The target was a transcription factor zinc-finger domain-containing protein from Bacillota.

Target sequence: MVFCPFCEGQGLICKADIVGKNIQIYICEECDSMWKTPKIEKENCYGFGDFMKEIGLKGLWSELQNVERL

Starting minibinder sequence: GPSLKAKVLSIDPKNGILEVEINGRRVTLTFDPNKLEPPQKRLKDLKSGDEVRVTIWRGKDGKPVVAVRSPDAPPYQQ

Co-folded model of the target and the binder:
Amino acid sequence: MVFCPFCEGQGLICKADIVGKNIQIYICEECDSMWKTPKIEKENCYGFGDFMKEIGLKGLWSELQNVERL
Amino acid sequence: GPSLKAKVLSIDPKNGILEVEINGRRVTLTFDPNKLEPPQKRLKDLKSGDEVRVTIWRGKDGKPVVAVRSPDAPPYQQ
């Protein structure tokens, strides 16, 4: 199990695929912090909603598939 | 912590105040406007009427921390 650095050890990190983009991300199931790599640090974090909108999506969890806890 | 469905009533980003409606009740949340990290950066873009999910936890200093999430984010995993 991998824990989110922002949730004080409560959030678990999942890997997920973005539907239609052939992109894999890592996302906290508690706070929507996300990473583009499995190196989960505060310095390389993105906001899920903001990132998804930057790539032309709505920023919804339904836009993810194959969601699995690490 | 649980991810609660919320409707934004108002936000004062300079003073770190977010007012939401959860289950028909007015709830006032505070945050540190000078310590916004990626999951909290969305607080600056909120407007009245926005529907979101919020997660609240206690930071290491004992103060509440608020994350604003996608409206369809998982509500609670445990």
């Amino acid at each position: 199990m991998v824990f989110c650095p922002f949730c004080e050890g409560q959030g678990l990190i999942c890997k997920a695929d973005i539907v239609g983009k052939n992109i894999q991300i890592y996302i906290c199931e508690e706070c929507d912090s996300m990473w583009k790599t499995p190196k989960i640090e505060k310095e390389n974090c993105y906001g899920f909603g903001d990132f998804m909108k930057e790539i032309g999506l709505k920023g919804l969890w339904s836009e993810l598939q194959n969601v699995e806890r690490l | 912590g649980p991810s609660l469905k919320a409707k934004v009533l108002s936000i004062d980003p300079k003073n770190g105040i977010l007012e939401v409606e959860i289950n028909g009740r007015r709830v006032t949340l505070t945050f540190d406007p000078n310590k916004l990290e990626p999951p909290q950066k969305r607080l600056k873009d909120l407007k009245s009427g926005d529907e979101v999910r919020v997660t609240i936890w206690r930071g290491k200093d004992g103060k509440p921390v608020v994350a604003v999430r996608s409206p369809d984010a998982p509500p609670y995993q445990q």

All structures and binding effects described here came from computation rather than measurement.

## Step 1: Asp45His

Swapping in Asp45His was predicted to make the design a stronger binder. Asp45, in the binder's first helix, had placed a negative charge close to target Asp50. The histidine instead hydrogen-bonded to Asp50 and rested against both it and target Lys53. Replacing repulsion with a polar contact probably explained the gain, which came despite lost contacts at binder Gly1, Thr55 and Trp57. The variant became the running best.

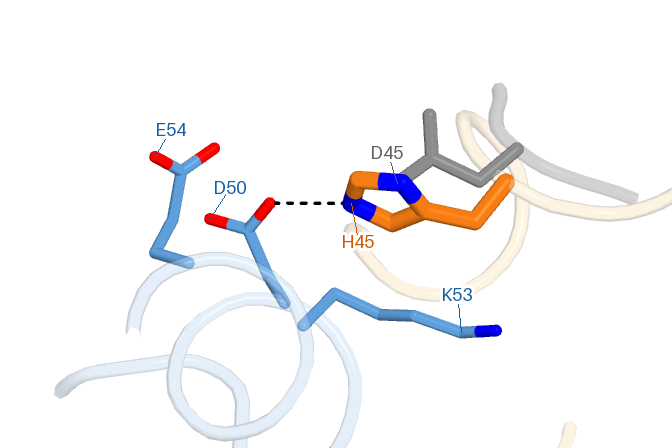
Asp45His with target Asp50, Lys53 and Glu54 (blue), showing the old side chain (gray) and the new (orange), with the old binder superimposed on the new pose. Throughout, dashed lines are the polar contacts of just the one model drawn; some don't hold up in repeat predictions, and the text doesn't count them.

## Step 2: His45Glu

The His45Glu mutant was expected to bind less avidly than the running best. Glutamate formed a salt bridge with target Lys53 but put a negative charge back beside target Asp50, and binder Arg42 lost its bonds to target Asp32 and Gly59. Both acids had now fared worse than histidine, suggesting that repulsion from Asp50 outweighed attraction to Lys53. His45 was kept.

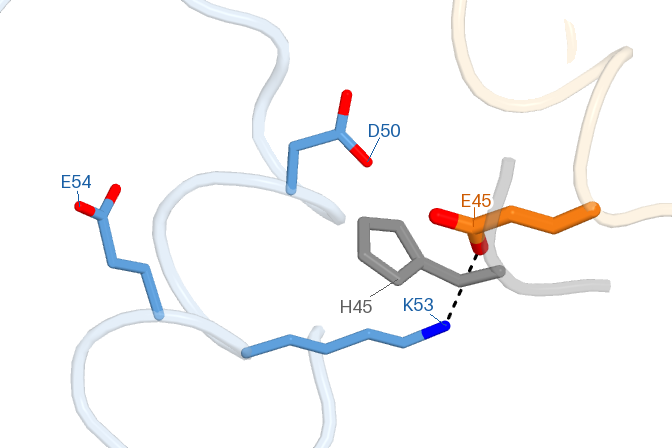
His45Glu with target Asp50, Lys53 and Glu54.

## Step 3: Arg42Phe

The computed affinity of the Arg42Phe variant came out behind that of the running best. From the binder's first helix, Arg42 had formed a salt bridge with target Asp32 and a hydrogen bond to the backbone of target Gly59. Phenylalanine preserved a contact with target Gly49 and added one with Lys53, but its nonpolar ring could supply neither bond, the likely reason for the decline. The change was dropped.

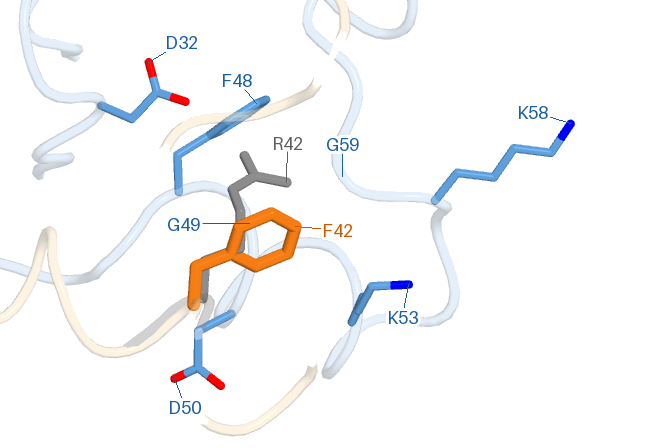
Arg42Phe with target residues including Asp32, Gly49, Lys53 and Gly59.

## Step 4: Pro71Ile

As a result of Pro71Ile, predicted affinity was neither appreciably gained nor lost. The proline, in a binder loop, had lain against target Leu60, whereas isoleucine made no lasting contact with the target. That packing therefore seemed to contribute little. The running best kept its proline.

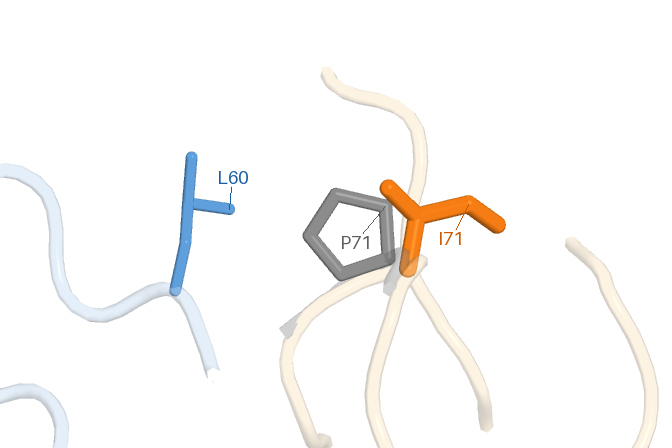
Pro71Ile with target Leu60.

## Step 5: Lys41Asn

With Lys41Asn, the design was expected to bind less tightly. Lys41, in the binder's first helix, had packed against target Asp50. Asparagine hydrogen-bonded to the same residue, but the salt bridge from binder Lys44 to Asp50 disappeared. A neutral hydrogen bond was apparently a poor exchange for positive charge around this carboxylate, and Lys41 stayed.

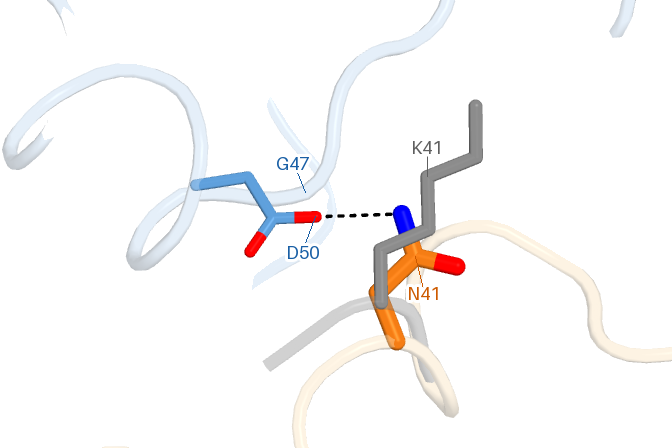
Lys41Asn with target Gly47 and Asp50.

## Step 6: Pro39Ile+Lys44Phe

Compared with the running best, the Pro39Ile+Lys44Phe variant was predicted to bind far more weakly. Both changes lay in the binder's first helix. Ile39 kept the proline's contacts with target Phe6, Cys31 and Ser33 but not Asp32, while Phe44 gave up the salt bridge to target Asp50 and found no stable partner. Binder Arg42 also lost its salt bridge to target Asp32. The broken charge pairs were a plausible cause, although the two changes could not be judged separately. Neither was kept.

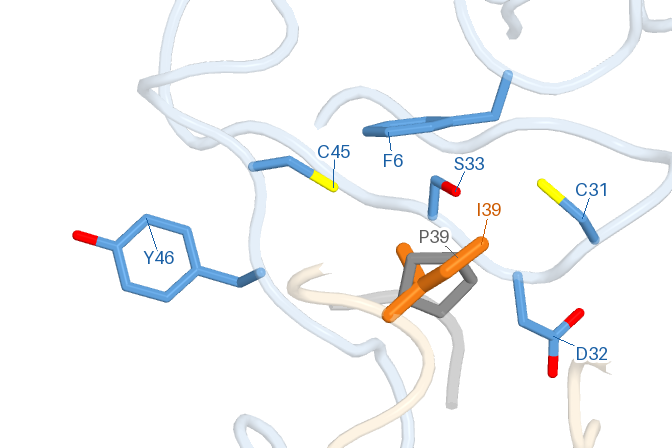
Pro39Ile with target residues including Phe6, Cys31, Asp32 and Ser33.

## Step 7: Arg69Leu

Introducing Arg69Leu gave a stronger binder in the prediction. In the binder's fifth strand, arginine had hydrogen-bonded to the backbone of target Glu29 and touched Glu30 and Cys31. Leucine lay against target Cys31 and Asp32. Further along the binder, Pro75 now reached target Val67, and Tyr76 hydrogen-bonded to target Glu29. A compact nonpolar side chain may have suited the surface around Cys31 while letting the binder's tail settle. This variant became the running best.

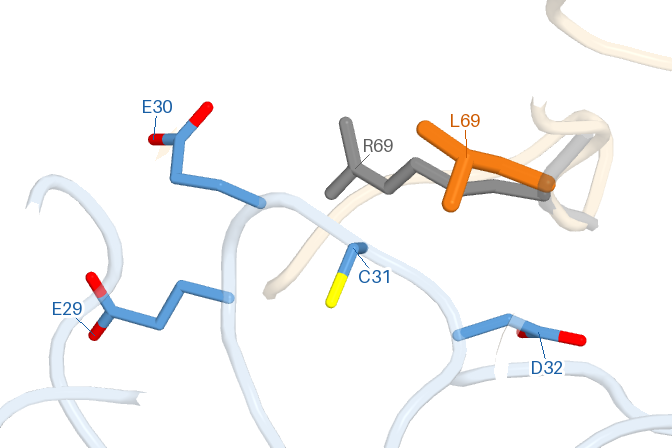
Arg69Leu with target Glu29, Glu30, Cys31 and Asp32.

## Step 8: Trp57Val+Arg58Lys

The Trp57Val+Arg58Lys mutant was predicted to bind more avidly than the running best. In the binder's fourth strand, Trp57 had only grazed target Phe6 and Cys31, whereas valine packed against Phe6. Arg58 had contacted target Glu8 and made a backbone hydrogen bond to it. Lysine kept the packing, formed a salt bridge with Glu8 and hydrogen-bonded to target Phe6, backbone to backbone. Binder Lys60 also gained a contact with target Lys42. The smaller side chains may have seated the strand better, though neither could be credited alone. Both were carried forward.

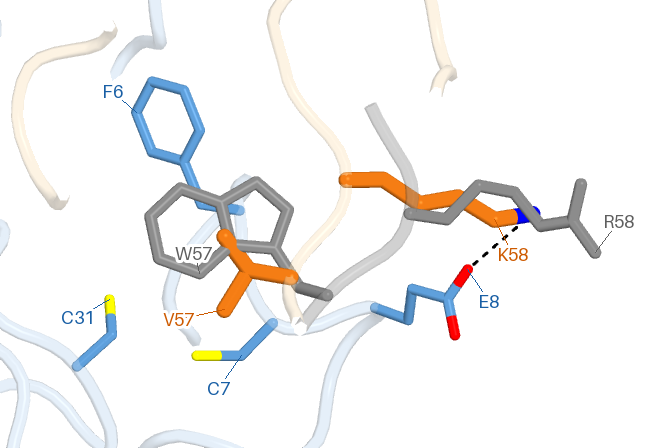
Trp57Val+Arg58Lys with target Phe6, Cys7, Glu8 and Cys31, the old binder superimposed on the new pose.

## Step 9: Tyr76Ile

Set against the running best, the modelled affinity of the Tyr76Ile variant fell far behind. Tyr76, in the binder's tail, had hydrogen-bonded to target Glu29 and lain against target Glu29, Val67 and Arg69. The variant could not be placed reliably on the target, so its contacts were unknown. Isoleucine lacked both the hydroxyl and the broad ring, either of which might have mattered. Tyr76 was retained.

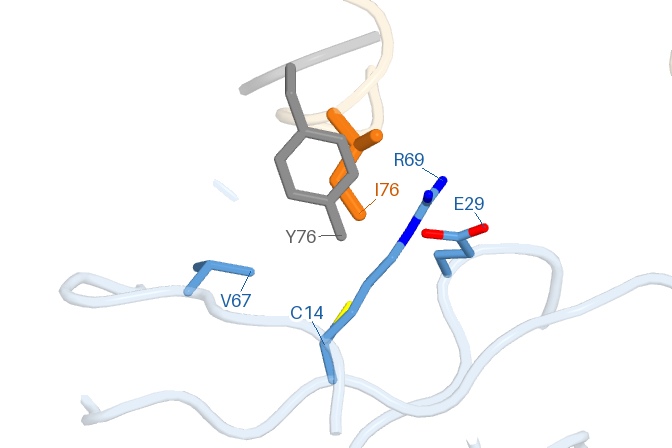
Tyr76Ile with target Cys14, Glu29, Val67 and Arg69.

## Step 10: Asp72Ala

As a result of Asp72Ala, much of the predicted affinity was lost. This binder loop aspartate had packed against target Leu60 and Trp61 and hydrogen-bonded to the backbone of Trp61 and Ser62. Alanine merely brushed Trp61, and binder Lys58 lost its hold on target Phe6 and Glu8. The carboxylate, a good acceptor for backbone amides, had probably anchored the loop. The change was rejected.

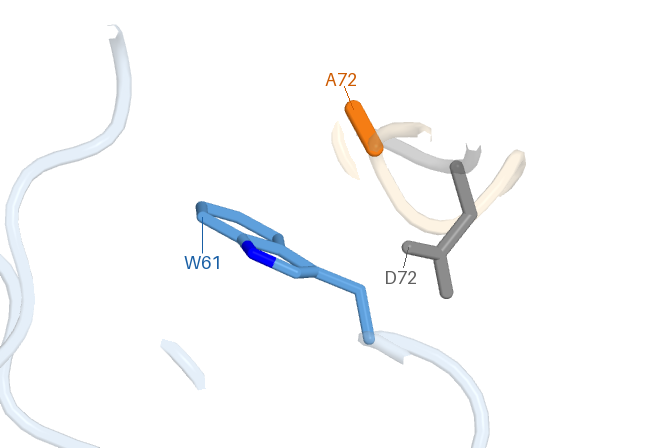
Asp72Ala with target Trp61, the old binder superimposed on the new pose.

## Step 11: Arg42Lys+Lys44Val

With Arg42Lys+Lys44Val, binding was expected to be far less tight. Lysine preserved the charge at binder position 42 but scarcely reached target Asp32, and the arginine's contacts with target Gly49 and Gly59 vanished. Valine removed the salt bridge to target Asp50. As in step 6, losing these charge pairs from the helix accompanied a large decline that could not be assigned to one change. Both were discarded.

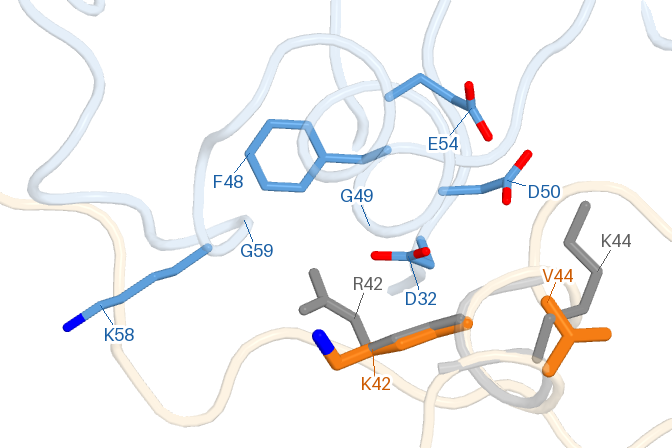
Arg42Lys+Lys44Val with target residues including Asp32, Gly49, Asp50 and Gly59.

## Step 12: Ala73Asp+Pro74Glu

Relative to the running best, the Ala73Asp+Pro74Glu variant was computed to bind far more weakly. In the binder's tail, Ala73 had made only glancing contact with target Trp61, while Pro74 had rested on target Glu29 and Trp61. No dependable binding arrangement emerged for the variant. Added negative charge near Glu29 and loss of the rigid proline were both possible causes. The running best was unchanged.

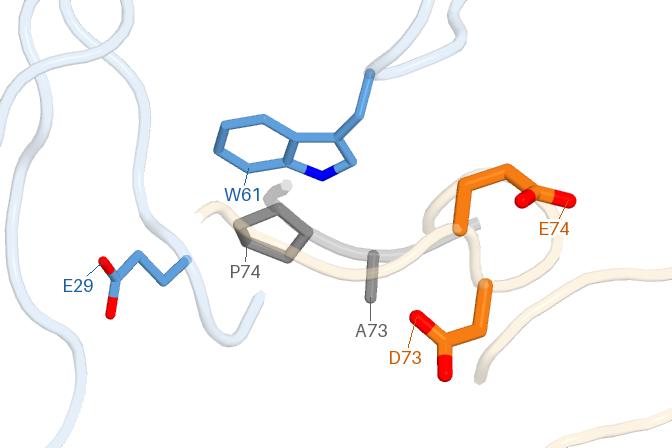
Ala73Asp+Pro74Glu with target Glu29 and Trp61, the variant superimposed on the earlier design's pose.

## Step 13: Lys58His+Pro74Glu

Swapping in Lys58His+Pro74Glu was predicted to leave a far weaker binder. Histidine kept none of the lysine's interactions with target Phe6 and Glu8. In the tail, Glu74 still touched target Trp61 but brought its charge close to target Glu30, and binder Tyr76 lost its hydrogen bond to target Glu29. With both strand and tail disturbed, either change could have been responsible, and neither was adopted.

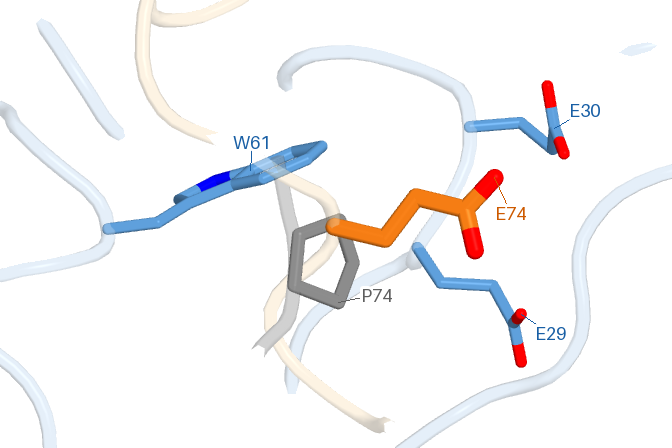
Pro74Glu with target Glu29, Glu30 and Trp61.

## Step 14: Pro74Ile

The Pro74Ile mutant was expected to bind far less avidly than the running best. The proline's contacts with target Glu29 and Trp61 were lost without a steady replacement, and the binder shifted on the target. Its helix residues Lys41 and His45 no longer packed against target Asp50, nor Arg42 against target Gly49. Because even a nonpolar substitute fared badly, proline's ring shape or backbone restraint probably mattered. Pro74 stayed.

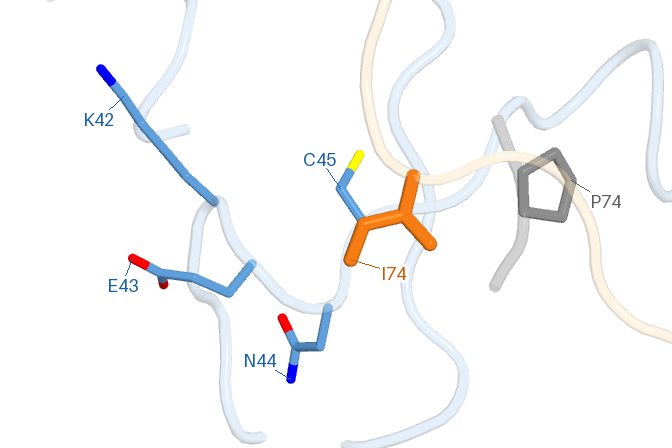
Pro74Ile with target Lys42, Glu43, Asn44 and Cys45, the old binder superimposed on the new pose.

## Step 15: Lys60Trp+Asp72Tyr

The predicted affinity of the Lys60Trp+Asp72Tyr variant came out far behind that of the running best. In the binder's loops, Lys60 had touched target Phe6 and Lys42, and Asp72 had bonded to the backbone of target Trp61 and Ser62. The variant's placement was too uncertain to interpret. Step 10 suggested that removing Asp72 could have sufficed, leaving the tryptophan's effect unknown. Neither change was kept.

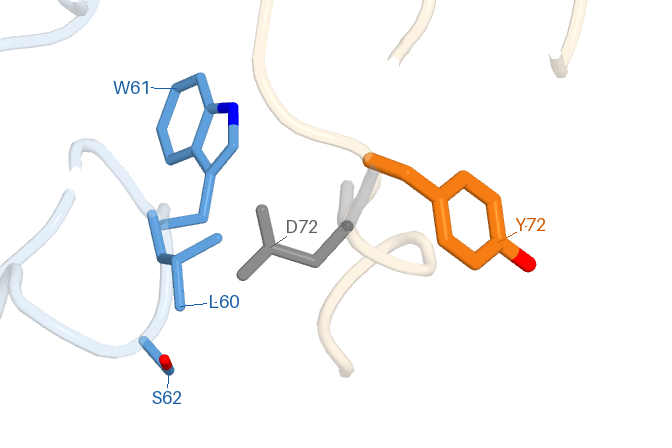
Asp72Tyr with target Leu60, Trp61 and Ser62, the variant superimposed on the earlier design's pose.

## Step 16: Val57Thr+Leu69His

Val57Thr+Leu69His resulted in a large loss of computed affinity. Threonine lacked the valine's packing against target Phe6, and neighboring binder Lys58 let go of target Phe6 and Glu8. His69 still touched target Cys31 and exchanged packing against target Glu30 for a hydrogen bond to its backbone. More polar side chains may have been ill suited to these strand positions, although neither change was tested alone. Both were dropped.

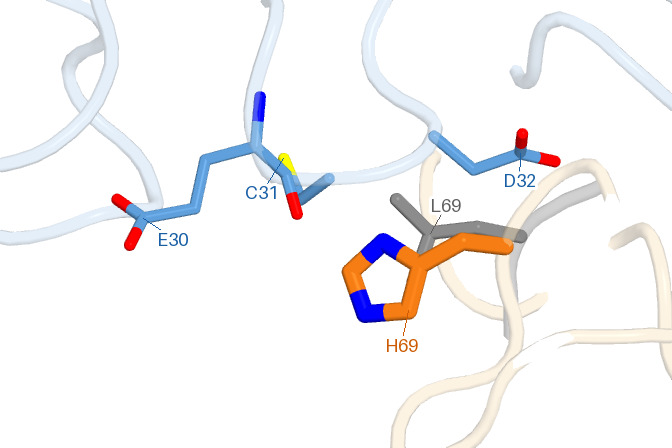
Leu69His with target Glu30, Cys31 and Asp32.

## The final design and the target's preferences

The best design overall came from step 8 and carried Asp45His+Trp57Val+Arg58Lys+Arg69Leu. It was predicted to bind far more tightly than the starting design, through a confidently modelled interface.

Final sequence: GPSLKAKVLSIDPKNGILEVEINGRRVTLTFDPNKLEPPQKRLKHLKSGDEVRVTIVKGKDGKPVVAVLSPDAPPYQQ

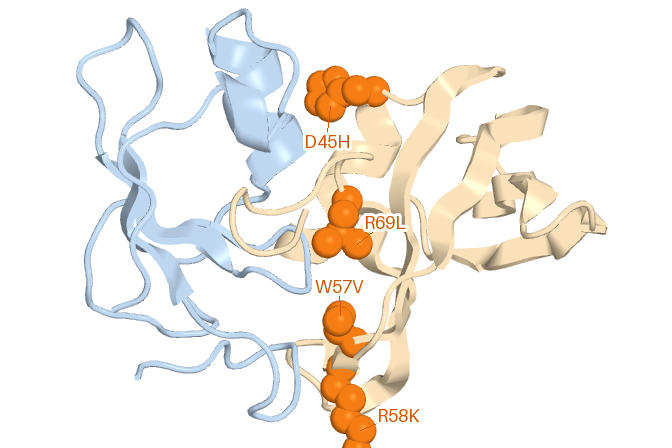
The final complex, with the target in pale blue, the binder in pale orange and the side chains that differ from the start as orange spheres.

The predictions favored a binder helix that complemented the target's acids, with Arg42 reaching target Asp32 and the Gly59 backbone, and Lys41, Lys44 and His45 surrounding target Asp50. Against target Phe6 and Cys31 they favored the moderately sized nonpolar Val57 and Leu69, with Lys58 pairing with target Glu8, although positions 57 and 58 were only ever changed in combinations. In the binder's tail they favored Asp72 for the backbone of target Trp61 and Ser62, Pro74 against target Glu29 and Trp61, and Tyr76 for both packing and hydrogen bonding at target Glu29. Binder position 71 tolerated isoleucine without benefit.

The predictions argued against an acid at binder position 45, removal of the helix's positive charges, and replacement of Asp72, Pro74 or Tyr76. On the less direct evidence of paired changes, they also disfavored acids at binder positions 73 and 74 and polar replacements for Val57 and Leu69.